# Substitutions in a minibinder against a bacterial DUF2513 domain-containing protein

Target sequence: MKRDMDLVRLILLEIENKYRSTAIYDLVIEGYDTETVAYHCKILYEAGLISNYKAQYADNEIYGFGVGSLTWDGNDFLEKIRDDSQWKKVKDTITQKGLPMVIETIKSVANAFISAAVEGITNSILKG

Starting binder sequence: SEEMRAFLDREDAQIDQEMAALEEMDDALNQLPDPNSPEVKRVKRQLRRRAPRLLGAWGMVIALRNAL

All structures and binding outcomes here are computed predictions, not measurements.

## R48->F/P52->Y

There is reason to expect that R48->F/P52->Y makes binding to the target weaker. In the binder's second helix, F48 preserves arginine's packing against target A58 and Y63 but cannot form its salt bridge to target D59. Position 52 only grazes target Y63 before and after, so the rings appear to add little. Either substitution could be responsible, and the starting sequence remains the working design.

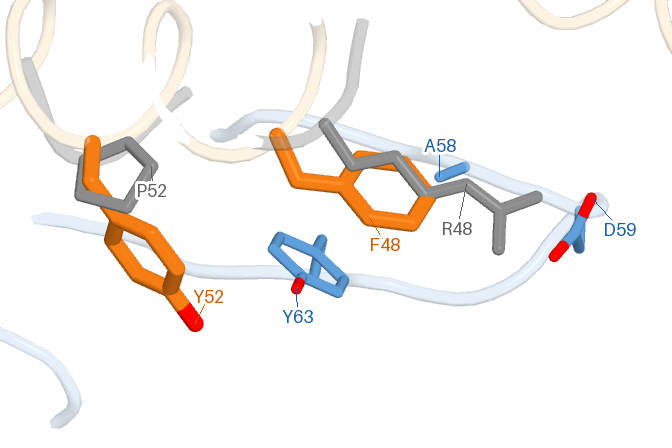
R48->F/P52->Y beside target A58, D59 and Y63, with old side chains in gray, new ones in orange and target residues in blue. Dashes in these pictures mark polar contacts in a single prediction; only those that persist from model to model count as bonds in the text.

## E23->D/R65->M/N66->D

With E23->D/R65->M/N66->D, the binder may well bind the target far less avidly. In the working design, first-helix E23 hydrogen-bonds to target Q56 and the Y57 backbone, binder N66 bonds to target Y19, and binder R65 has no stable partner. The shorter aspartate at 23 might lack the reach, but this discarded candidate cannot be placed reliably enough to tell.

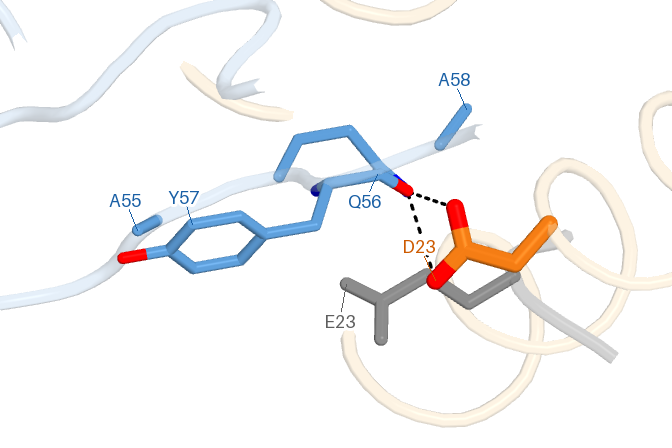
E23->D beside target A55, Q56, Y57 and A58.

## L22->H/R48->V/A63->L

Introduced into this binder, L22->H/R48->V/A63->L is predicted to be roughly neutral for binding. Binder V48 retains only target Y63 as a partner, while position 22 still just brushes target Q56. Binder L63 adds target S21 to the existing T22 contact, and binder G59 gains a backbone hydrogen bond with target T22. These gains, and less repulsion between binder D26 and target D59, may offset the lost salt bridge. The working design is unchanged.

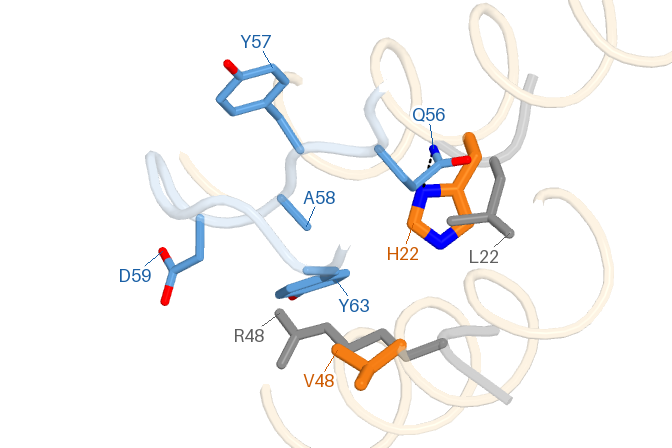
R48->V/L22->H beside target Q56, Y57, A58, D59 and Y63.

## I15->V/M19->F/A51->W

I15->V/M19->F/A51->W is expected to render the binder less potent at binding than the working design. Binder F19 and W51 keep their predecessors' partners around target Q56, while V15 loses a faint contact with target K54. Binder D12 also loses its salt bridge to that lysine, and binder E23 disengages from target Y57. The larger rings may displace their neighbours, and the candidate is dropped.

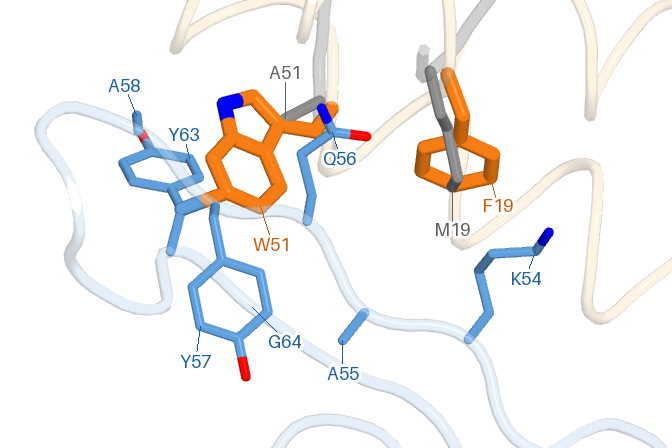
A51->W/M19->F among target residues including K54, Q56, Y57 and Y63.

## D12->Q/R48->H/R65->L

With D12->Q/R48->H/R65->L, the modelled association seems to hold. The salt bridges from binder positions 12 and 48 disappear, as does the backbone hydrogen bond from binder L55 to target Y25. Binder H48 perhaps compensates by lying against target A58, D59 and Y63 and hydrogen-bonding to the last. Position 65 stays unengaged, and nothing is carried forward.

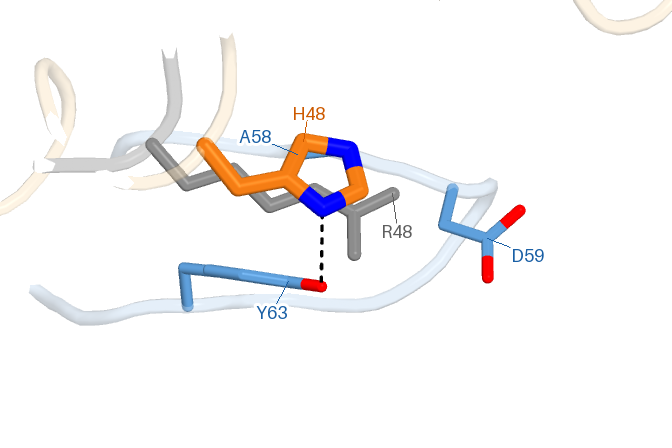
R48->H beside target A58, D59 and Y63.

## G56->M/W58->Q

Relative to the working design, G56->M/W58->Q greatly weakens the predicted association. Binder G56 hardly meets target Y25, but second-helix W58 spreads across target A23, N52, Y53, K54, G66 and V67. A flexible, polar glutamine is unlikely to replace that broad ring, although the methionine may also contribute. The candidate has no dependable bound structure and is set aside.

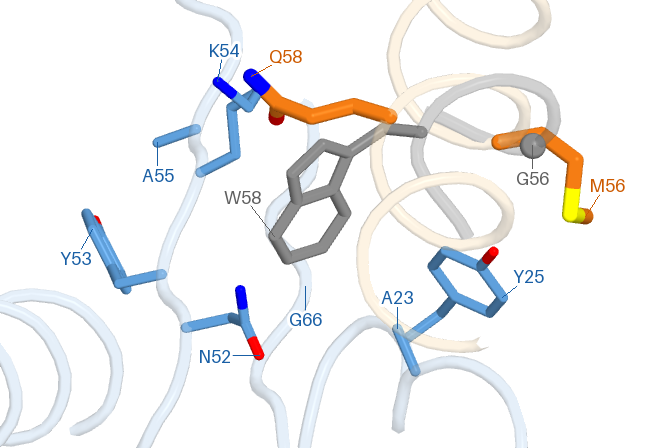
W58->Q/G56->M laid onto the earlier design's pose, near target A23, Y25, N52, Y53, K54 and G66.

## D16->M/R48->P

There is reason to expect that D16->M/R48->P makes binding much weaker. The substitutions remove the charges that pair binder D16 with target K54 and binder R48 with target D59. Proline, lacking a backbone amide hydrogen, may also distort the second helix. No trustworthy complex emerges, and the working design stands.

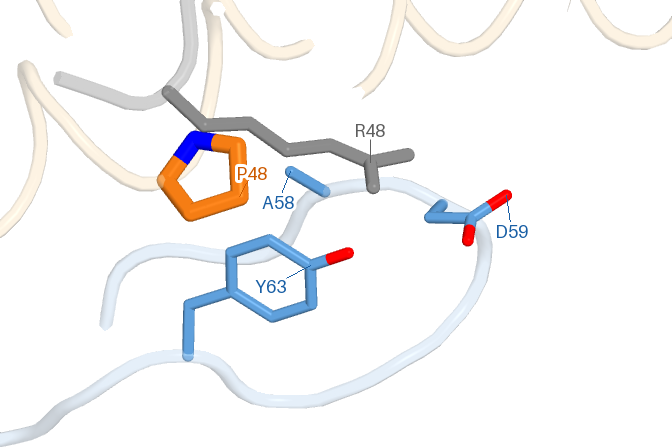
R48->P beside target A58, D59 and Y63.

## D12->W/L55->Y

With D12->W/L55->Y, the binder is predicted to bind far less avidly. Binder L55 normally nestles among target Y25, K54, G64 and F65, where a tyrosine hydroxyl might be costly to bury. The salt bridge from binder D12 was dispensable in an earlier candidate, though tryptophan's bulk could bring its own penalty. The uncertain placement leaves both explanations open, and neither substitution is kept.

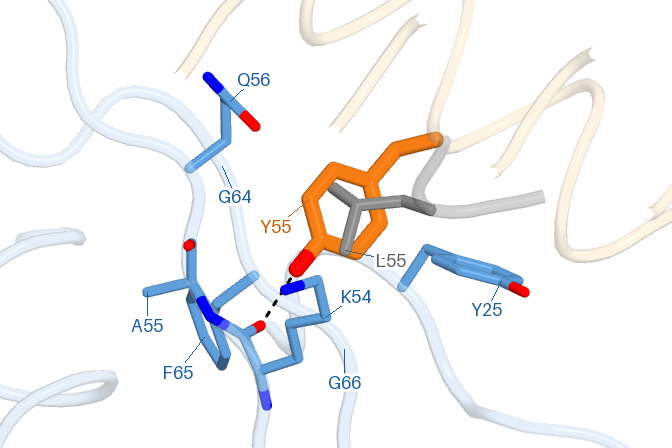
L55->Y among target residues including Y25, K54, G64 and F65.

## D26->N/W58->S/I62->S

Introduced into this binder, D26->N/W58->S/I62->S is a large predicted setback for binding. Binder D26 originally contacts target A58 and D59, and binder I62 rests on target T22 and N52, beside the patch that binder W58 covers. Small, polar serines probably strip away too much of this packing surface. The candidate finds no convincing position on the target and is rejected.

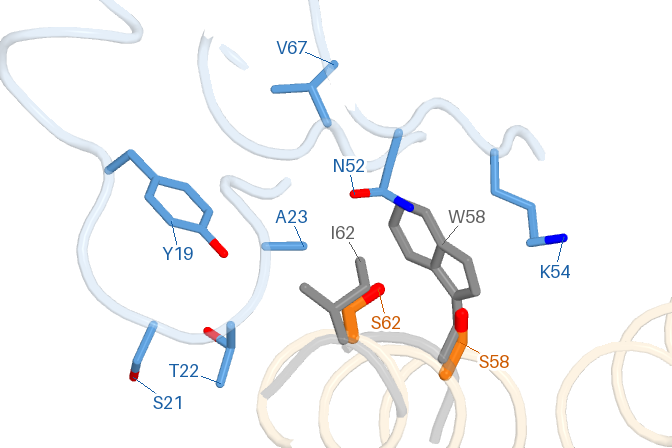
W58->S/I62->S laid onto the earlier design's pose, near target T22, A23, N52, K54 and V67.

## A51->S/A63->K

A51->S/A63->K is expected to render the binder far more potent at binding than the working design. In the second helix, S51 keeps alanine's contacts with target Q56 and Y63, while K63 reaches target S21 as well as T22. Binder L55 loses touch with target K54. Polar side chains may suit these polar neighbours, but such modest contact changes do not explain so large a gain. This candidate becomes the working design.

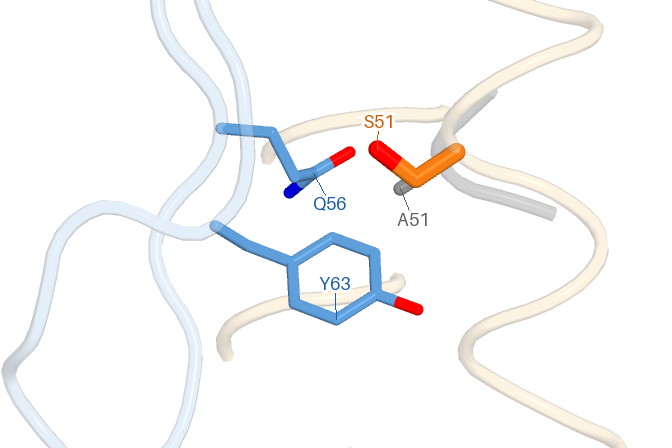
A51->S beside target Q56 and Y63.

## M19->N/R48->I/G56->V

With M19->N/R48->I/G56->V, the modelled association seems to deteriorate sharply. Asparagine replaces a methionine that lies along target K54 and Q56, and isoleucine cannot pair with the charge of target D59. Isoleucine and valine also branch close to the backbone, which may fit poorly in the second helix. Without a reliable complex these remain conjectures, and the candidate is dropped.

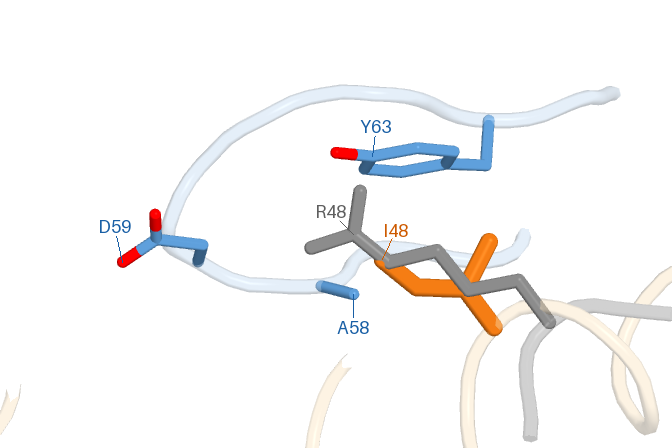
R48->I beside target A58, D59 and Y63.

## R48->F/G56->M/G59->Y

Relative to the working design, R48->F/G56->M/G59->Y greatly weakens the computed association. Binder F48 trades target D59 and Y63 for Q56, and binder M56 finds no lasting partner. Binder Y59 presses against target A23 and Y25, while binder L55 loses its backbone bond to target Y25 and its contact with target F65. Despite new hydrogen bonds to target S21, T22 and Q56, the added bulk may unseat the middle of the helix. None is retained.

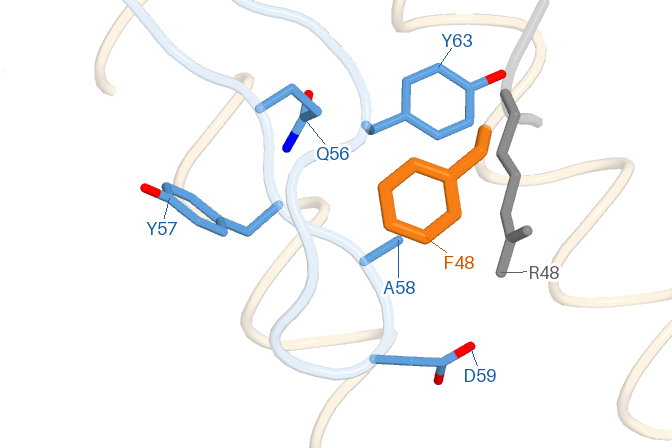
R48->F beside target Q56, Y57, A58, D59 and Y63.

## E2->N/N30->K/N66->A

There is reason to expect that E2->N/N30->K/N66->A makes binding weaker. Binder K30 touches target D59 but neither keeps asparagine's hydrogen bond nor forms a salt bridge, and binder A66 cannot bond to target Y19. Packing also shifts at binder R48, L55 and I62. Since position 2 is off the interface, the lost hydrogen bonds are a plausible cause. The working design stays.

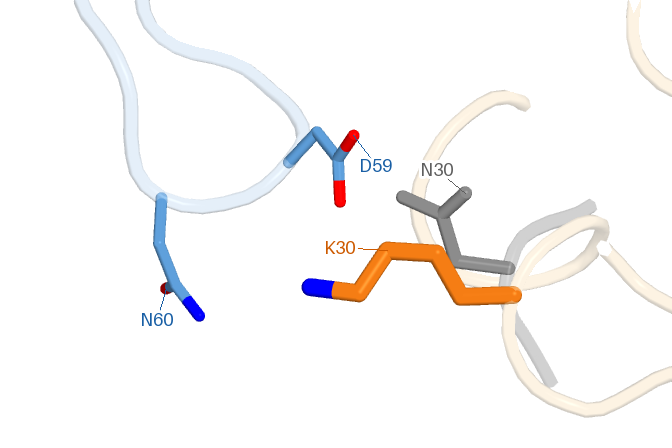
N30->K beside target D59 and N60.

## Q31->K/L55->F/G56->L

With Q31->K/L55->F/G56->L, the binder is predicted to bind more avidly. Binder F55 keeps leucine's partners and adds target K54, A55 and Q56, suggesting that a nonpolar ring covers these strands more fully. Hydrogen bonds appear from binder D12, S51 and G59 to target K54, Q56 and T22, respectively, although binder K63 leaves target S21. Binder K31 has no stable partner and L56 only skims target Y25, so phenylalanine is the likeliest contributor, though untested alone. All three enter the working design.

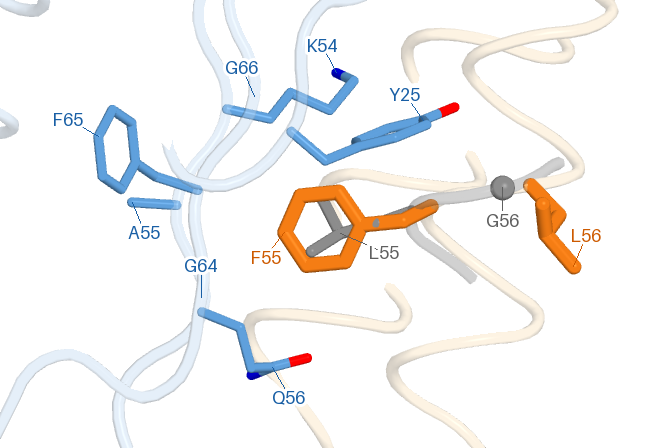
L55->F/G56->L among target Y25, K54, A55, Q56, G64, F65 and G66.

## E23->F/R50->Q

Introduced into this binder, E23->F/R50->Q is a predicted setback for binding. Binder F23 still leans on target Y57 but cannot reproduce glutamate's hydrogen bonds. Binder S51 also parts from target Q56, and binder R48 from target A58. Position 50 does not engage the target, so the thinner network around target Q56 may contribute. The candidate is not adopted.

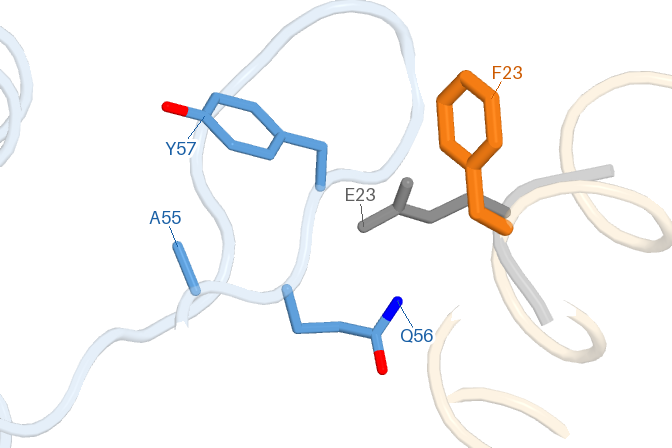
E23->F beside target A55, Q56 and Y57.

## Q14->R/R50->Q

Q14->R/R50->Q is expected to leave the binder about as potent at binding as the working design. Neither position makes a lasting contact, and small losses between binder G59 and target T22, and binder I62 and target A23, seem tolerated. This points to E23->F as the likelier liability in the preceding candidate. The working design is unchanged.

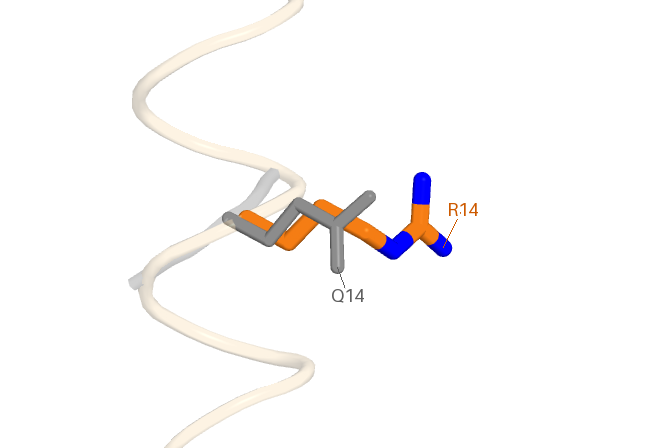
Q14->R, with no target residue near enough to be drawn.

## E23->F/R45->K

With E23->F/R45->K, the modelled association seems to deteriorate. The exchange at 45 is conservative and off the interface, whereas binder F23 again forfeits the hydrogen bonds to target Q56 and Y57. Binder S51 and G59 lose their hydrogen bonds too, and binder I62 leaves target A23. Suspicion again falls on position 23, and neither substitution is kept.

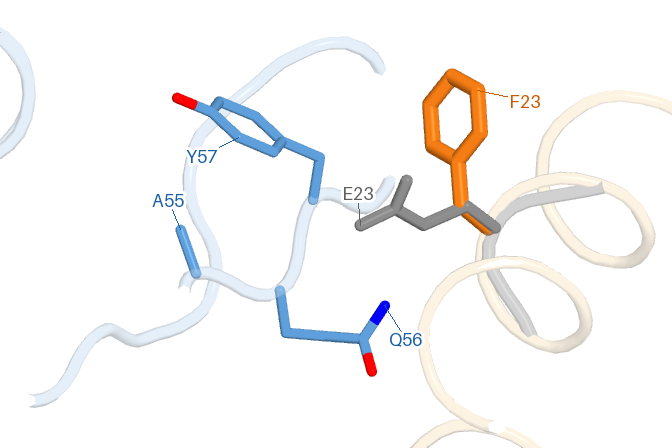
E23->F near target A55, Q56 and Y57.

## Q14->R/E23->F/R65->Q

Relative to the working design, Q14->R/E23->F/R65->Q does not appreciably alter the predicted association. Binder positions 23 and 51 lose their hydrogen bonds as before, position 14 remains unengaged, and position 65 stays at the fringe of target N52. A new backbone hydrogen bond between binder G59 and target Y25 may compensate, so the cost of phenylalanine at 23 appears to depend on context. The candidate is not carried forward.

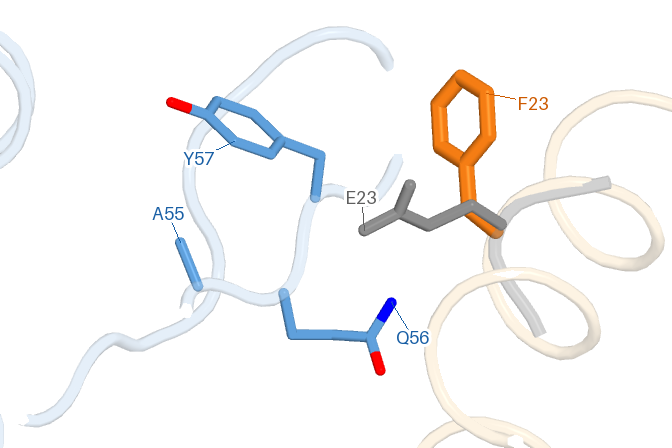
E23->F alongside target A55, Q56 and Y57.

## Q31->K/A51->S/L55->F/G56->L/A63->K

The best design overall combines A51->S/A63->K with Q31->K/L55->F/G56->L. It is predicted to bind far better than the starting binder, and its interface is modelled with confidence.

Final sequence: SEEMRAFLDREDAQIDQEMAALEEMDDALNKLPDPNSPEVKRVKRQLRRRSPRLFLAWGMVIKLRNAL

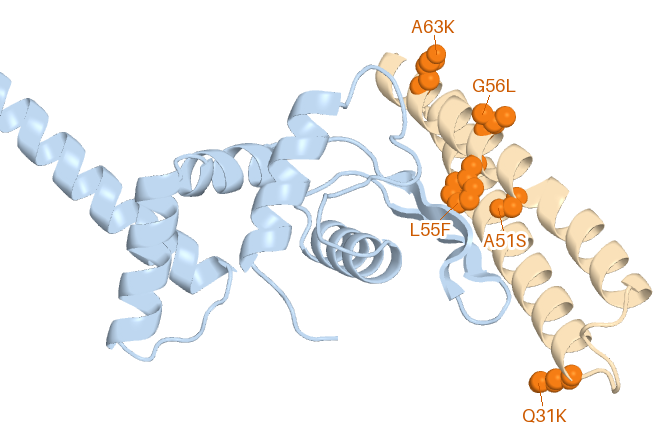
The final complex, with the target in pale blue, the binder in pale orange and side chains that differ from the start as orange spheres.

The predictions favor a nonpolar core on the binder's second helix: phenylalanine at 55 against the target's strands and Y25, tryptophan at 58 across target A23, N52 to K54 and G66, and isoleucine at 62 beside target T22. They also favor serine at 51, near target Q56, together with lysine at 63, although the separate effects are unknown.

Around this core, the favored design matches the target's polar groups. Binder D12 and D16 pair with target K54, binder K44 and R48 pair with target D59, and binder M19 lies along target K54 and Q56. Hydrogen bonds run from binder E23 to target Q56 and Y57, from binder D26 and N30 to target D59, and from binder N66 to target Y19. Some salt bridges appear negotiable, since candidates with glutamine at 12, or valine or histidine at 48, hold their ground.

Because substitutions always come in groups, the warnings are inferences. The predictions disfavor candidates with small or polar replacements for binder W58, tyrosine at 55 or 59, large rings at 19 and 51 together, or proline, phenylalanine or isoleucine at 48, as well as most that give up the hydrogen bonds at 23, 30 or 66.